Mutating a nanobody against a DUF1934 protein

The starting design is a 126-residue nanobody modelled against a DUF1934 domain-containing protein from Lachnospiraceae. All structures and binding outcomes here are computed predictions, and none has been measured.

Target sequence: MTKEVLVSVRGLQFVDSEVSQAASDEELDQIETICPGEYYYRNNAHYILYEENMEEVDEPVSNMIKLRDKEFCLWKKGPVNVQMVFSEGKKTMTDYFTPFGNILIAMDTREVCVTESEDCIKIHISYGLEANYQFIADCSITIEIKSLAQK

Starting nanobody: QVQLVETGGGLVQPGGSLRLSCTASGFTSFFSVMNWVRQAPGKGLEWLSGILGITNNAYYADSVKGRFTISRDNAKNTLYLQMNSLQPDDTAVYFCAKSNSLAGPPGTVSPKYAYWGQGTQVTVSS

In silico complex, binder last:
């Protein structure tokens, strides 16, 4: 993996879904974020840093991913603030801080699948999402981290 | 498809009251902010109030705080704006609008990033 990477993310931004006939929950989660980032490997963990733009603000959201074994951690900082931990077979809880108030979210992680190659890391996470103790949906996250430098 | 329809506008005398309604269809809302925005004649868009669906936390622009009250009825999928102590400079077209994310500060609504109703006219005149 090079230090400079391209980060592709689906399923990390909470959005409302349109109601449609016969749509599955996974089909309703179609937002993909693609942005440049930085990759580091330290203490047997992968670290990925990237910034993303939100639709309604000009200021970016700073993201840090830590991946070690079957545990995926994400920190978002900026216009929103959250620390999400996805640990296979475990239910974790965190506060999601927004300008319109805080939401208590819970992630019941079913599976963390990681595929690594010399120049690519692919991550797929399936989990149940709760907000303020209410079941919301079965969700998935798909992340692909690719080396940018062709040397 | 997402639709927003405003009703309840009309002509009112200074000091009067009106209640606007916005009926929503075509989406399930957990992480959306619903907003009231107005456009006075010859002026730009002014954000008035917003409410977050999952928490019912409400926010107001200083220009309307204490006079206007935002609320929602989840069973009817309807957003309300109760407007009291209306003055001639409250004359405007009033819109409801849906934000697509939680990232924006209160008072940020963009035509690019929100669904809009068609608007309802409010006229405050003697």
């Amino acid at each position: 993996m090079t230090k400079e990477v391209l980060v592709s993310v689906r399923g990390l931004q909470f959005v409302d879904s349109e109601v449609s006939q016969a749509a599955s929950d996974e089909e309703l989660d179609q937002i993909e974020t693609i942005c440049p980032g930085e990759y580091y490997y330290r203490n047997n963990a992968h670290y990925i840093l990237y910034e993303e733009n939100m639709e309604e603000v000009d200021e970016p959201v700073s993201n840090m991913i830590k991946l070690r074994d079957k545990e995926f951690c994400l920190w978002k900082k900026g216009p929103v603030n959250v620390q999400m931990v996805f640990s296979e077979g475990k239910k974790t809880m965190t506060d999601y801080f927004t300008p319109f108030g805080n939401i208590l979210i819970a992630m019941d992680t079913r599976e963390v699948c990681v595929t690594e190659s010399e120049d690519c890391i692919k991550i797929h996470i399936s989990y149940g999402l709760e907000a303020n103790y209410q079941f919301i949906a079965d969700c998935s996250i798909t992340i692909e981290i690719k080396s940018l430098a062709q040397k | 498809q997402v639709q927003l329809v405003e009703t309840g506008g009309g002509l009112v005398q200074p000091g009067g009251s009106l209640r606007l309604s916005c009926t929503a269809s075509g989406f399930t809302s957990f992480f959306s902010v619903m907003n009231w925005v107005r456009q006075a004649p010859g002026k730009g868009l002014e954000w008035l109030s917003g409410i977050l669906g999952i928490t019912n936390n409400a926010y107001y622009a200083d220009s309307v705080k204490g006079r206007f009250t935002i609320s929602r009825d989840n069973a009817k999928n309807t957003l309300y704006l109760q407007m009291n102590s209306l003055q001639p400079d409250d004359t405007a077209v009033y819109f409801c609008a849906k934000s697509n994310s939680l990232a924006g500060p209160p008072g940020t609504v963009s035509p690019k990033y929100a669904y809009w109703g068609q608007g309802t006219q409010v006229t405050v005149s003697s």

Numbering runs sequentially along each chain and follows no antibody scheme. In the binder's CDR1, G26, T28, F30, F31 and S32 hydrogen bond to the target loop spanning D16 to V19, while F31 nestles among target F14, I103, L129 and A131. Binder V33, L52, N57, Y59 and P106 gather around target F100. CDR3 also reaches target T98, M54 and the acidic E55 and E56. Mutations are always in the binder, and each candidate is built on and compared with the best design so far.

1. The first candidate is F30->M/G50->E/Y113->N. F30 contacts target D16 and I136, Y113 rests against target E55, and G50 has no stable partner. The combination is predicted to be damaging. No reliable binding arrangement emerges, so the loss cannot be traced to a particular contact.

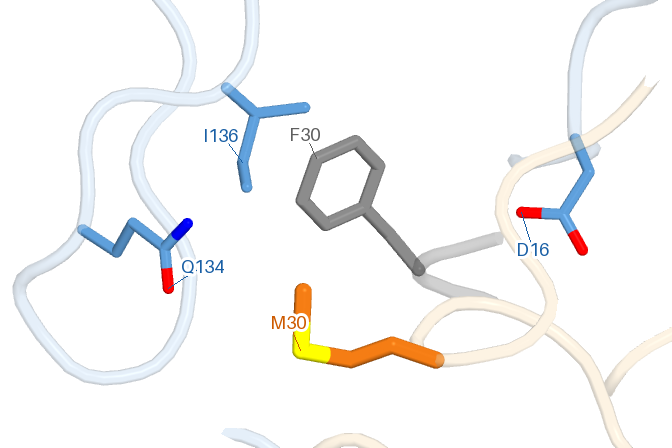
F30->M is overlaid on the earlier pose near target D16, Q134 and I136, with the old side chain gray, the new one orange and target residues blue. Here and below, any dashes link polar atoms that lie close in one sampled model; the text counts only contacts that most of the models share.

2. In G50->Y/I54->L/Y115->D, the glycine changes along with I54, which lies against target I103, and Y115, which grazes target E18. Predicted binding is weaker, and the nanobody's placement becomes uncertain. An aspartate near E18 could be repelled, though that mutation is not isolated.

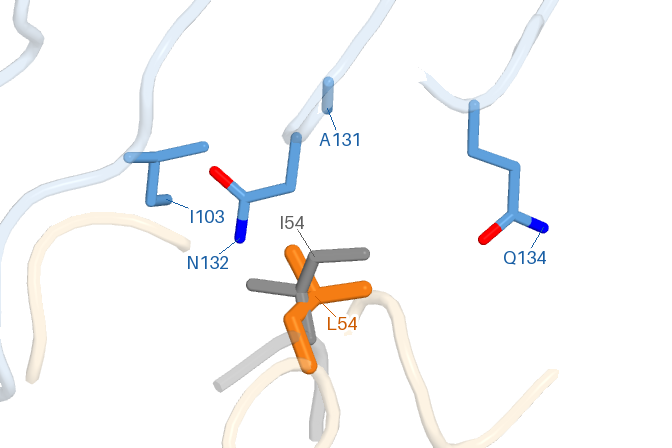
I54->L is overlaid on the earlier pose beside target I103, A131 and N132.

3. F30->Y adds a hydroxyl to a residue whose ring meets target I136 and whose backbone bonds to target D16. The mutation is predicted to be tolerated, with binding essentially unchanged, and is not kept. Y30 still meets I136 and hydrogen bonds to target Q134, but the D16 bond drops out, perhaps an even trade.

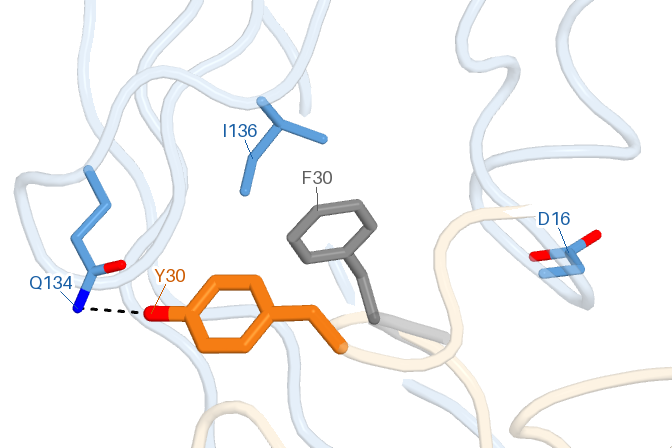
F30->Y is shown with target D16, Q134 and I136.

4. A103->L enlarges a small CDR3 side chain that sits against target M54. Predicted binding weakens. The complex cannot be modelled with confidence, possibly because a space that suits a methyl group is too tight for leucine.

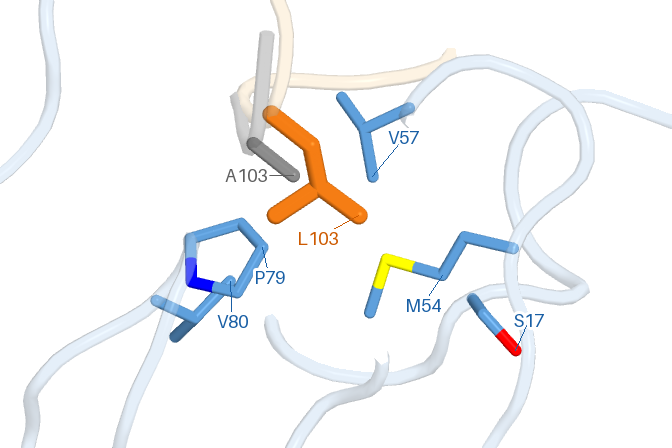
A103->L is shown near target M54, V57, P79 and V80.

5. F27->N replaces a ring that only brushes target S17, E18 and V19. This is predicted to be damaging, and no dependable pose results. Since its direct contacts are so light, phenylalanine may matter mainly by holding CDR1 in shape.

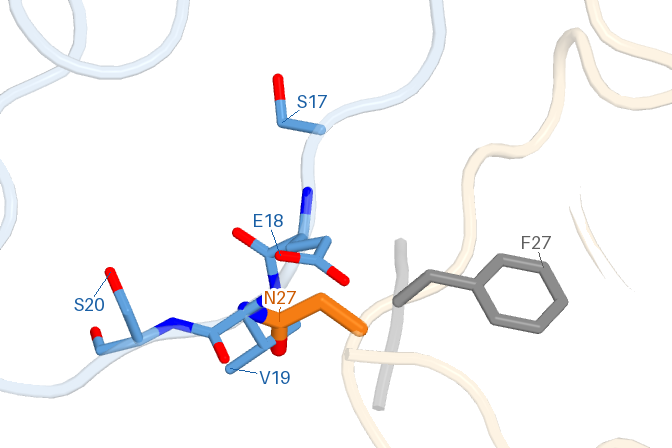
F27->N is overlaid on the earlier pose along target S17, E18 and V19.

6. Y59->F/S101->T/Y113->V alters a tyrosine lying on target F100, a serine hydrogen bonded to target E56, and a tyrosine against target E55. The candidate has weaker predicted binding and no trustworthy pose. Two of the mutations look conservative, but any of the three could be responsible.

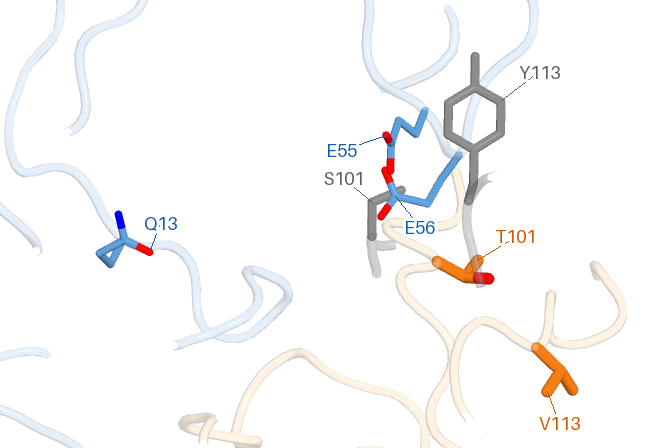
S101->T and Y113->V are shown with target Q13, E55 and E56.

7. Next comes F27->R/S29->K/P106->M. F27 and S29 lightly touch the target's D16 to V19 loop, and P106 leans on target P99 and F100. The set is predicted to be damaging and leaves the binding mode unresolved. Adding positive charge near an acidic loop apparently is not enough, perhaps because the replaced residues support the binder's own loops.

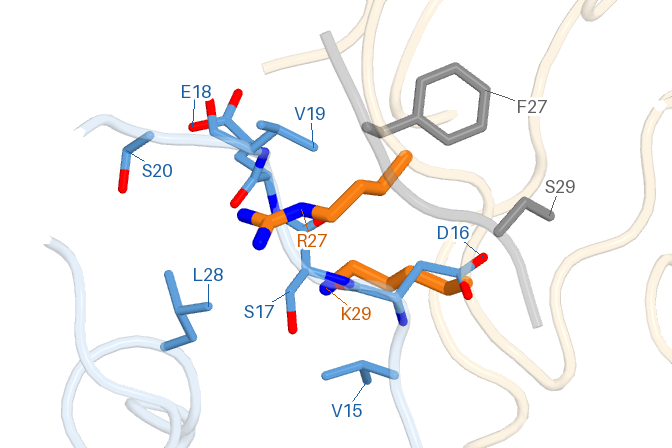
F27->R and S29->K are overlaid on the earlier pose near target D16, S17, E18 and V19.

8. G26->Y places a large ring where glycine makes a backbone hydrogen bond with the backbone of target V19. Predicted binding is weaker, with no convincing placement. Glycine allows backbone angles that other residues resist, which may help CDR1 lie along this loop.

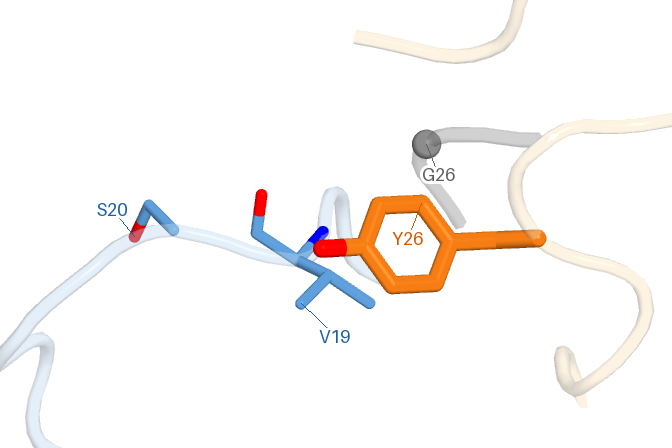
G26->Y is overlaid on the earlier pose beside target V19 and S20.

9. T55->Q/Y59->F/P106->L changes the surroundings of target F100. T55 skims that residue and its neighbors, Y59 rests on it, and P106 contacts both it and target P99. Together the mutations are predicted to be damaging. The modelled complex is too uncertain for contacts to explain why.

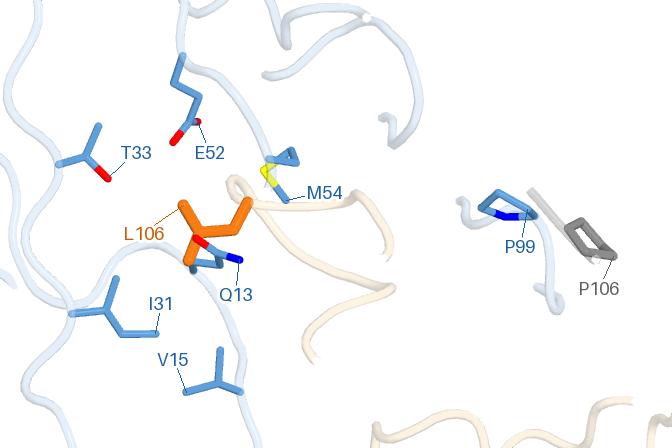
P106->L is overlaid on the earlier pose near target V15, M54 and P99.

10. G50->F/T108->R/Y113->N replaces a glycine without a stable partner, a threonine at the edge of target E56, and the tyrosine against target E55. Predicted binding is weaker, and no clear pose forms. Every larger residue tried at position 50 accompanies a loss, which suggests limited room, although none is tested alone.

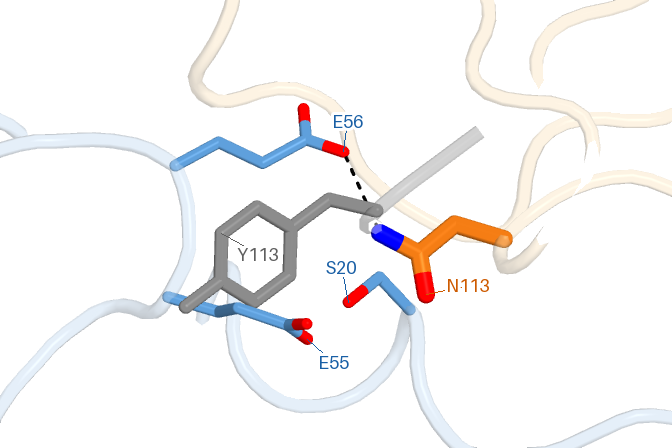
Y113->N is shown with target S20, E55 and E56.

11. In I54->F/S101->G/Y113->L, the original residues contact target I103, E56 and E55, respectively. The result is predicted to be damaging, with the nanobody's position in doubt. Crowding by the new ring and loss of the serine's hydrogen bond are both plausible causes.

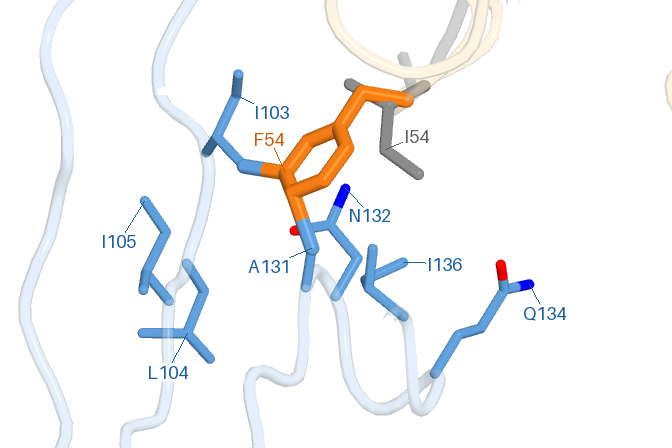
I54->F is shown among target I103, I105, A131 and N132.

12. Y59->R exchanges the CDR2 ring lying on target F100 for a long, positively charged side chain. Predicted binding is far stronger, and this becomes the best design so far. R59 lies against target P99 as well as F100, and the nanobody shifts. Binder T55 now bonds to the backbone of target F100 and contacts target G101, while binder N57 settles against F100. In exchange, F30 loses its hold on target I136, and F31 leaves target I103 and A131. Arginine's flexible stem and flat tip may fit this loop better than a rigid ring, and no salt bridge from R59 appears.

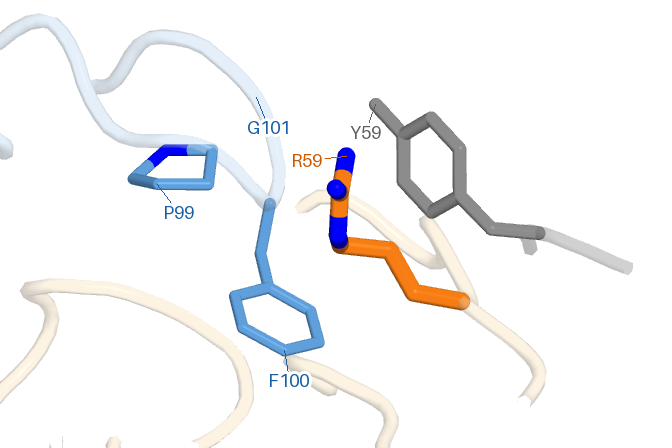
Y59->R is shown with target P99, F100 and G101.

13. With R59 carried forward, K112->R changes a lysine that lies against target E55 and forms a salt bridge with it. The swap is predicted to be damaging. The nanobody takes a different pose, in which R112 only grazes target E55 and E56. Preserving charge does not guarantee a salt bridge, and losing it may be the cost in this background.

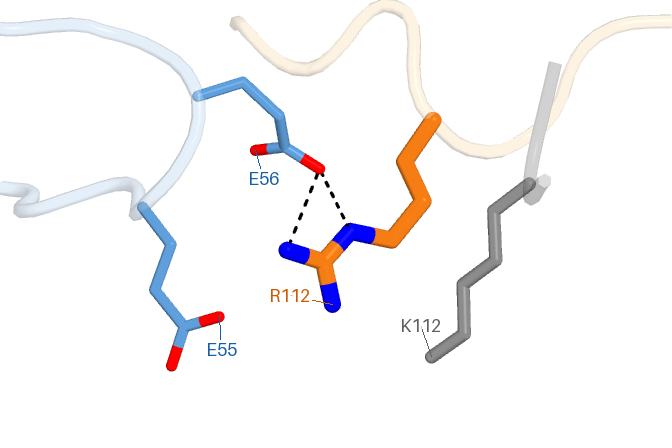
K112->R is shown near target E55 and E56, with the old binder overlaid on the new pose.

14. N57->F/K98->N/P106->A alters N57, which rests on target F100, along with K98, faintly touching target S17 and E18, and P106, now just reaching target E56. Predicted binding is far weaker, and no credible pose remains. A bulky ring might disturb the fit around F100, or the other mutations might reshape CDR3.

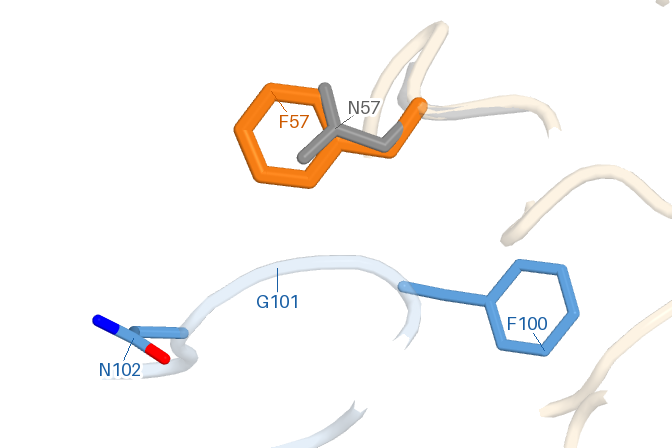
N57->F is overlaid on the earlier pose beside target F100, G101 and N102.

15. For G26->Y/F31->A/P106->H, the existing contacts are a light one from G26 to target A22, a firmer one from F31 to target I136, and a light one from P106 to target E56. The candidate shows weaker predicted binding. In a shifted pose, Y26 meets target Q21, but A31 hardly reaches I136 and H106 only skims target M54 and E56. Binder N100, S101 and L102 lose contacts with target E56, M54 and T98, respectively. The new contact probably cannot repay these losses.

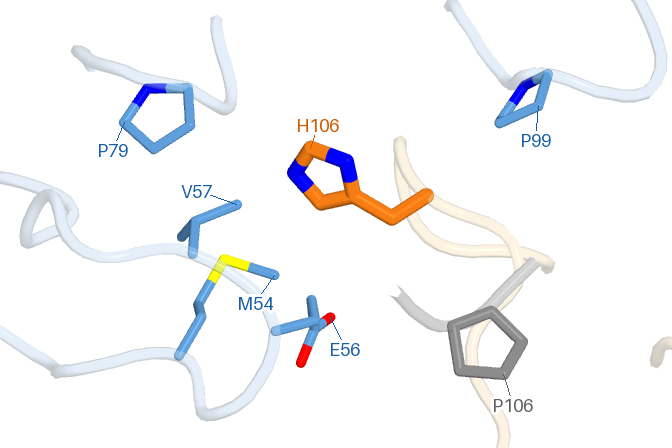
P106->H is shown near target M54, E56 and P99, with the old binder overlaid on the new pose.

16. F30->Y/G53->L/K112->R changes F30, now only brushing target Q134, G53, which has no stable partner, and K112, salt bridged to target E55. The combination is predicted to be advantageous and becomes the best design so far. Y30 bonds through its backbone to target D16, hydrogen bonds to target E27 and lies against E27 and I136. R112 rests along target E55 and E56, while L53 makes no lasting contact. As the pose shifts, binder G26 and T28 gain hydrogen bonds to target V19 and D16, though T55 gives up its hold on target F100 and G101. Better seating of CDR1 may explain the gain. No single mutation can take credit, since Y30 and R112 did not help separately and L53 is untested alone.

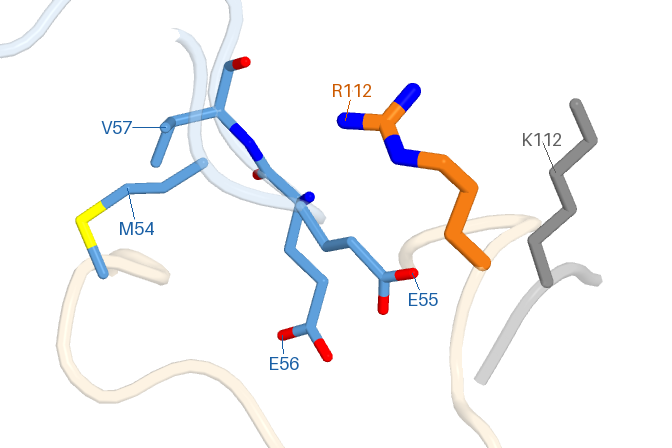
K112->R is shown near target M54, E55 and E56, with the old binder overlaid on the new pose.

17. Built on that design, F27->Y/S32->G/N100->R alters F27, which skims target S17 to V19, S32, which bonds to target D16 through backbone and side chain, and N100, which contacts target V15. This is predicted to be severely damaging. R100 gains a salt bridge to target E55 and hydrogen bonds to target D16 and E56, and Y27 stays peripheral. However, G32 scarcely reaches D16, and binder T28 loses its grip on that residue too. The original bonds around D16 may be worth more than the new ones.

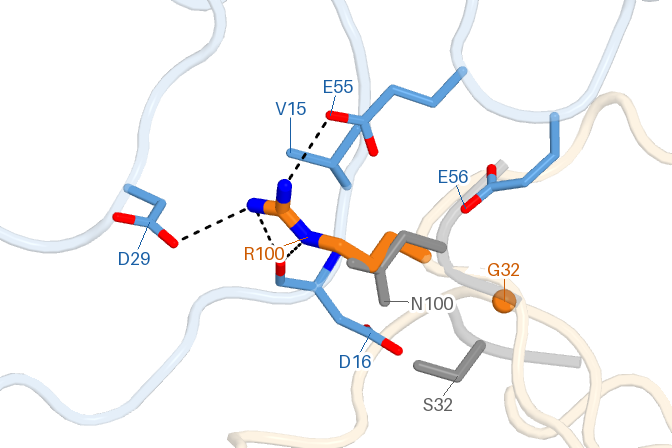
N100->R and S32->G are shown with target V15, D16, E55 and E56.

18. T28->F/S99->R/L102->H replaces T28, hydrogen bonded to target D16, S17 and E27, S99, bonded to target E56, and L102, seated against target Y96, T98 and I103. Predicted binding is far weaker. In a different pose, F28 has no stable partner, R99 just reaches target E55, and H102 lies on target M54. Removing polar and hydrophobic anchors together probably undoes the earlier fit.

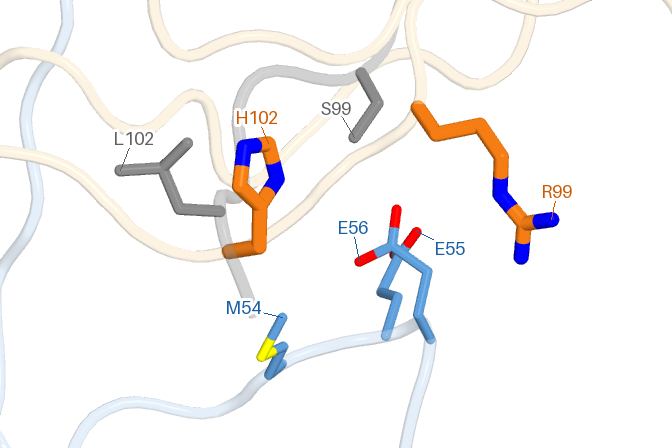
L102->H and S99->R are shown near target M54, E55 and E56, with the old binder overlaid on the new pose.

The best design overall is candidate 16, which carries F30->Y/G53->L/Y59->R/K112->R. Its interface is confidently modelled, and its predicted binding is far stronger than that of the starting design.

Final nanobody: QVQLVETGGGLVQPGGSLRLSCTASGFTSYFSVMNWVRQAPGKGLEWLSGILLITNNARYADSVKGRFTISRDNAKNTLYLQMNSLQPDDTAVYFCAKSNSLAGPPGTVSPRYAYWGQGTQVTVSS

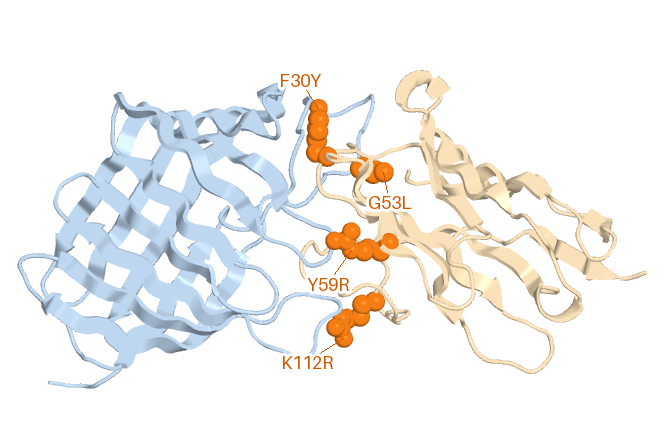
The whole final complex is shown with the target pale blue, the binder pale orange and the side chains that differ from the start as orange spheres.

The predictions favor a binder whose CDR1 follows the target's D16 to V19 loop, with glycine at 26 and small hydroxyl side chains at 28 and 32 to bond with D16. Binder Y30 links target E27 and I136. Hydrophobic F31, L52, I54 and L102 cover the patch around target I103. Target F100 is enclosed by binder V33, L52, N57, R59 and P106, and arginine at 59 is the only mutation predicted to help on its own. At target E55 and E56, the favored design offers serines at 99 and 101 and a long basic residue at 112, with a small alanine at 103 beside target M54.

The predictions argue against bulk at binder positions 26 and 103 and against replacing F27. Enlarging G50 or replacing T28, S32, L102, P106 or Y113 also looks risky, though that evidence comes only from combined mutations. Extra positive charge is no dependable route to stronger predicted binding at these acidic loops, and appears useful only when the surrounding fit holds.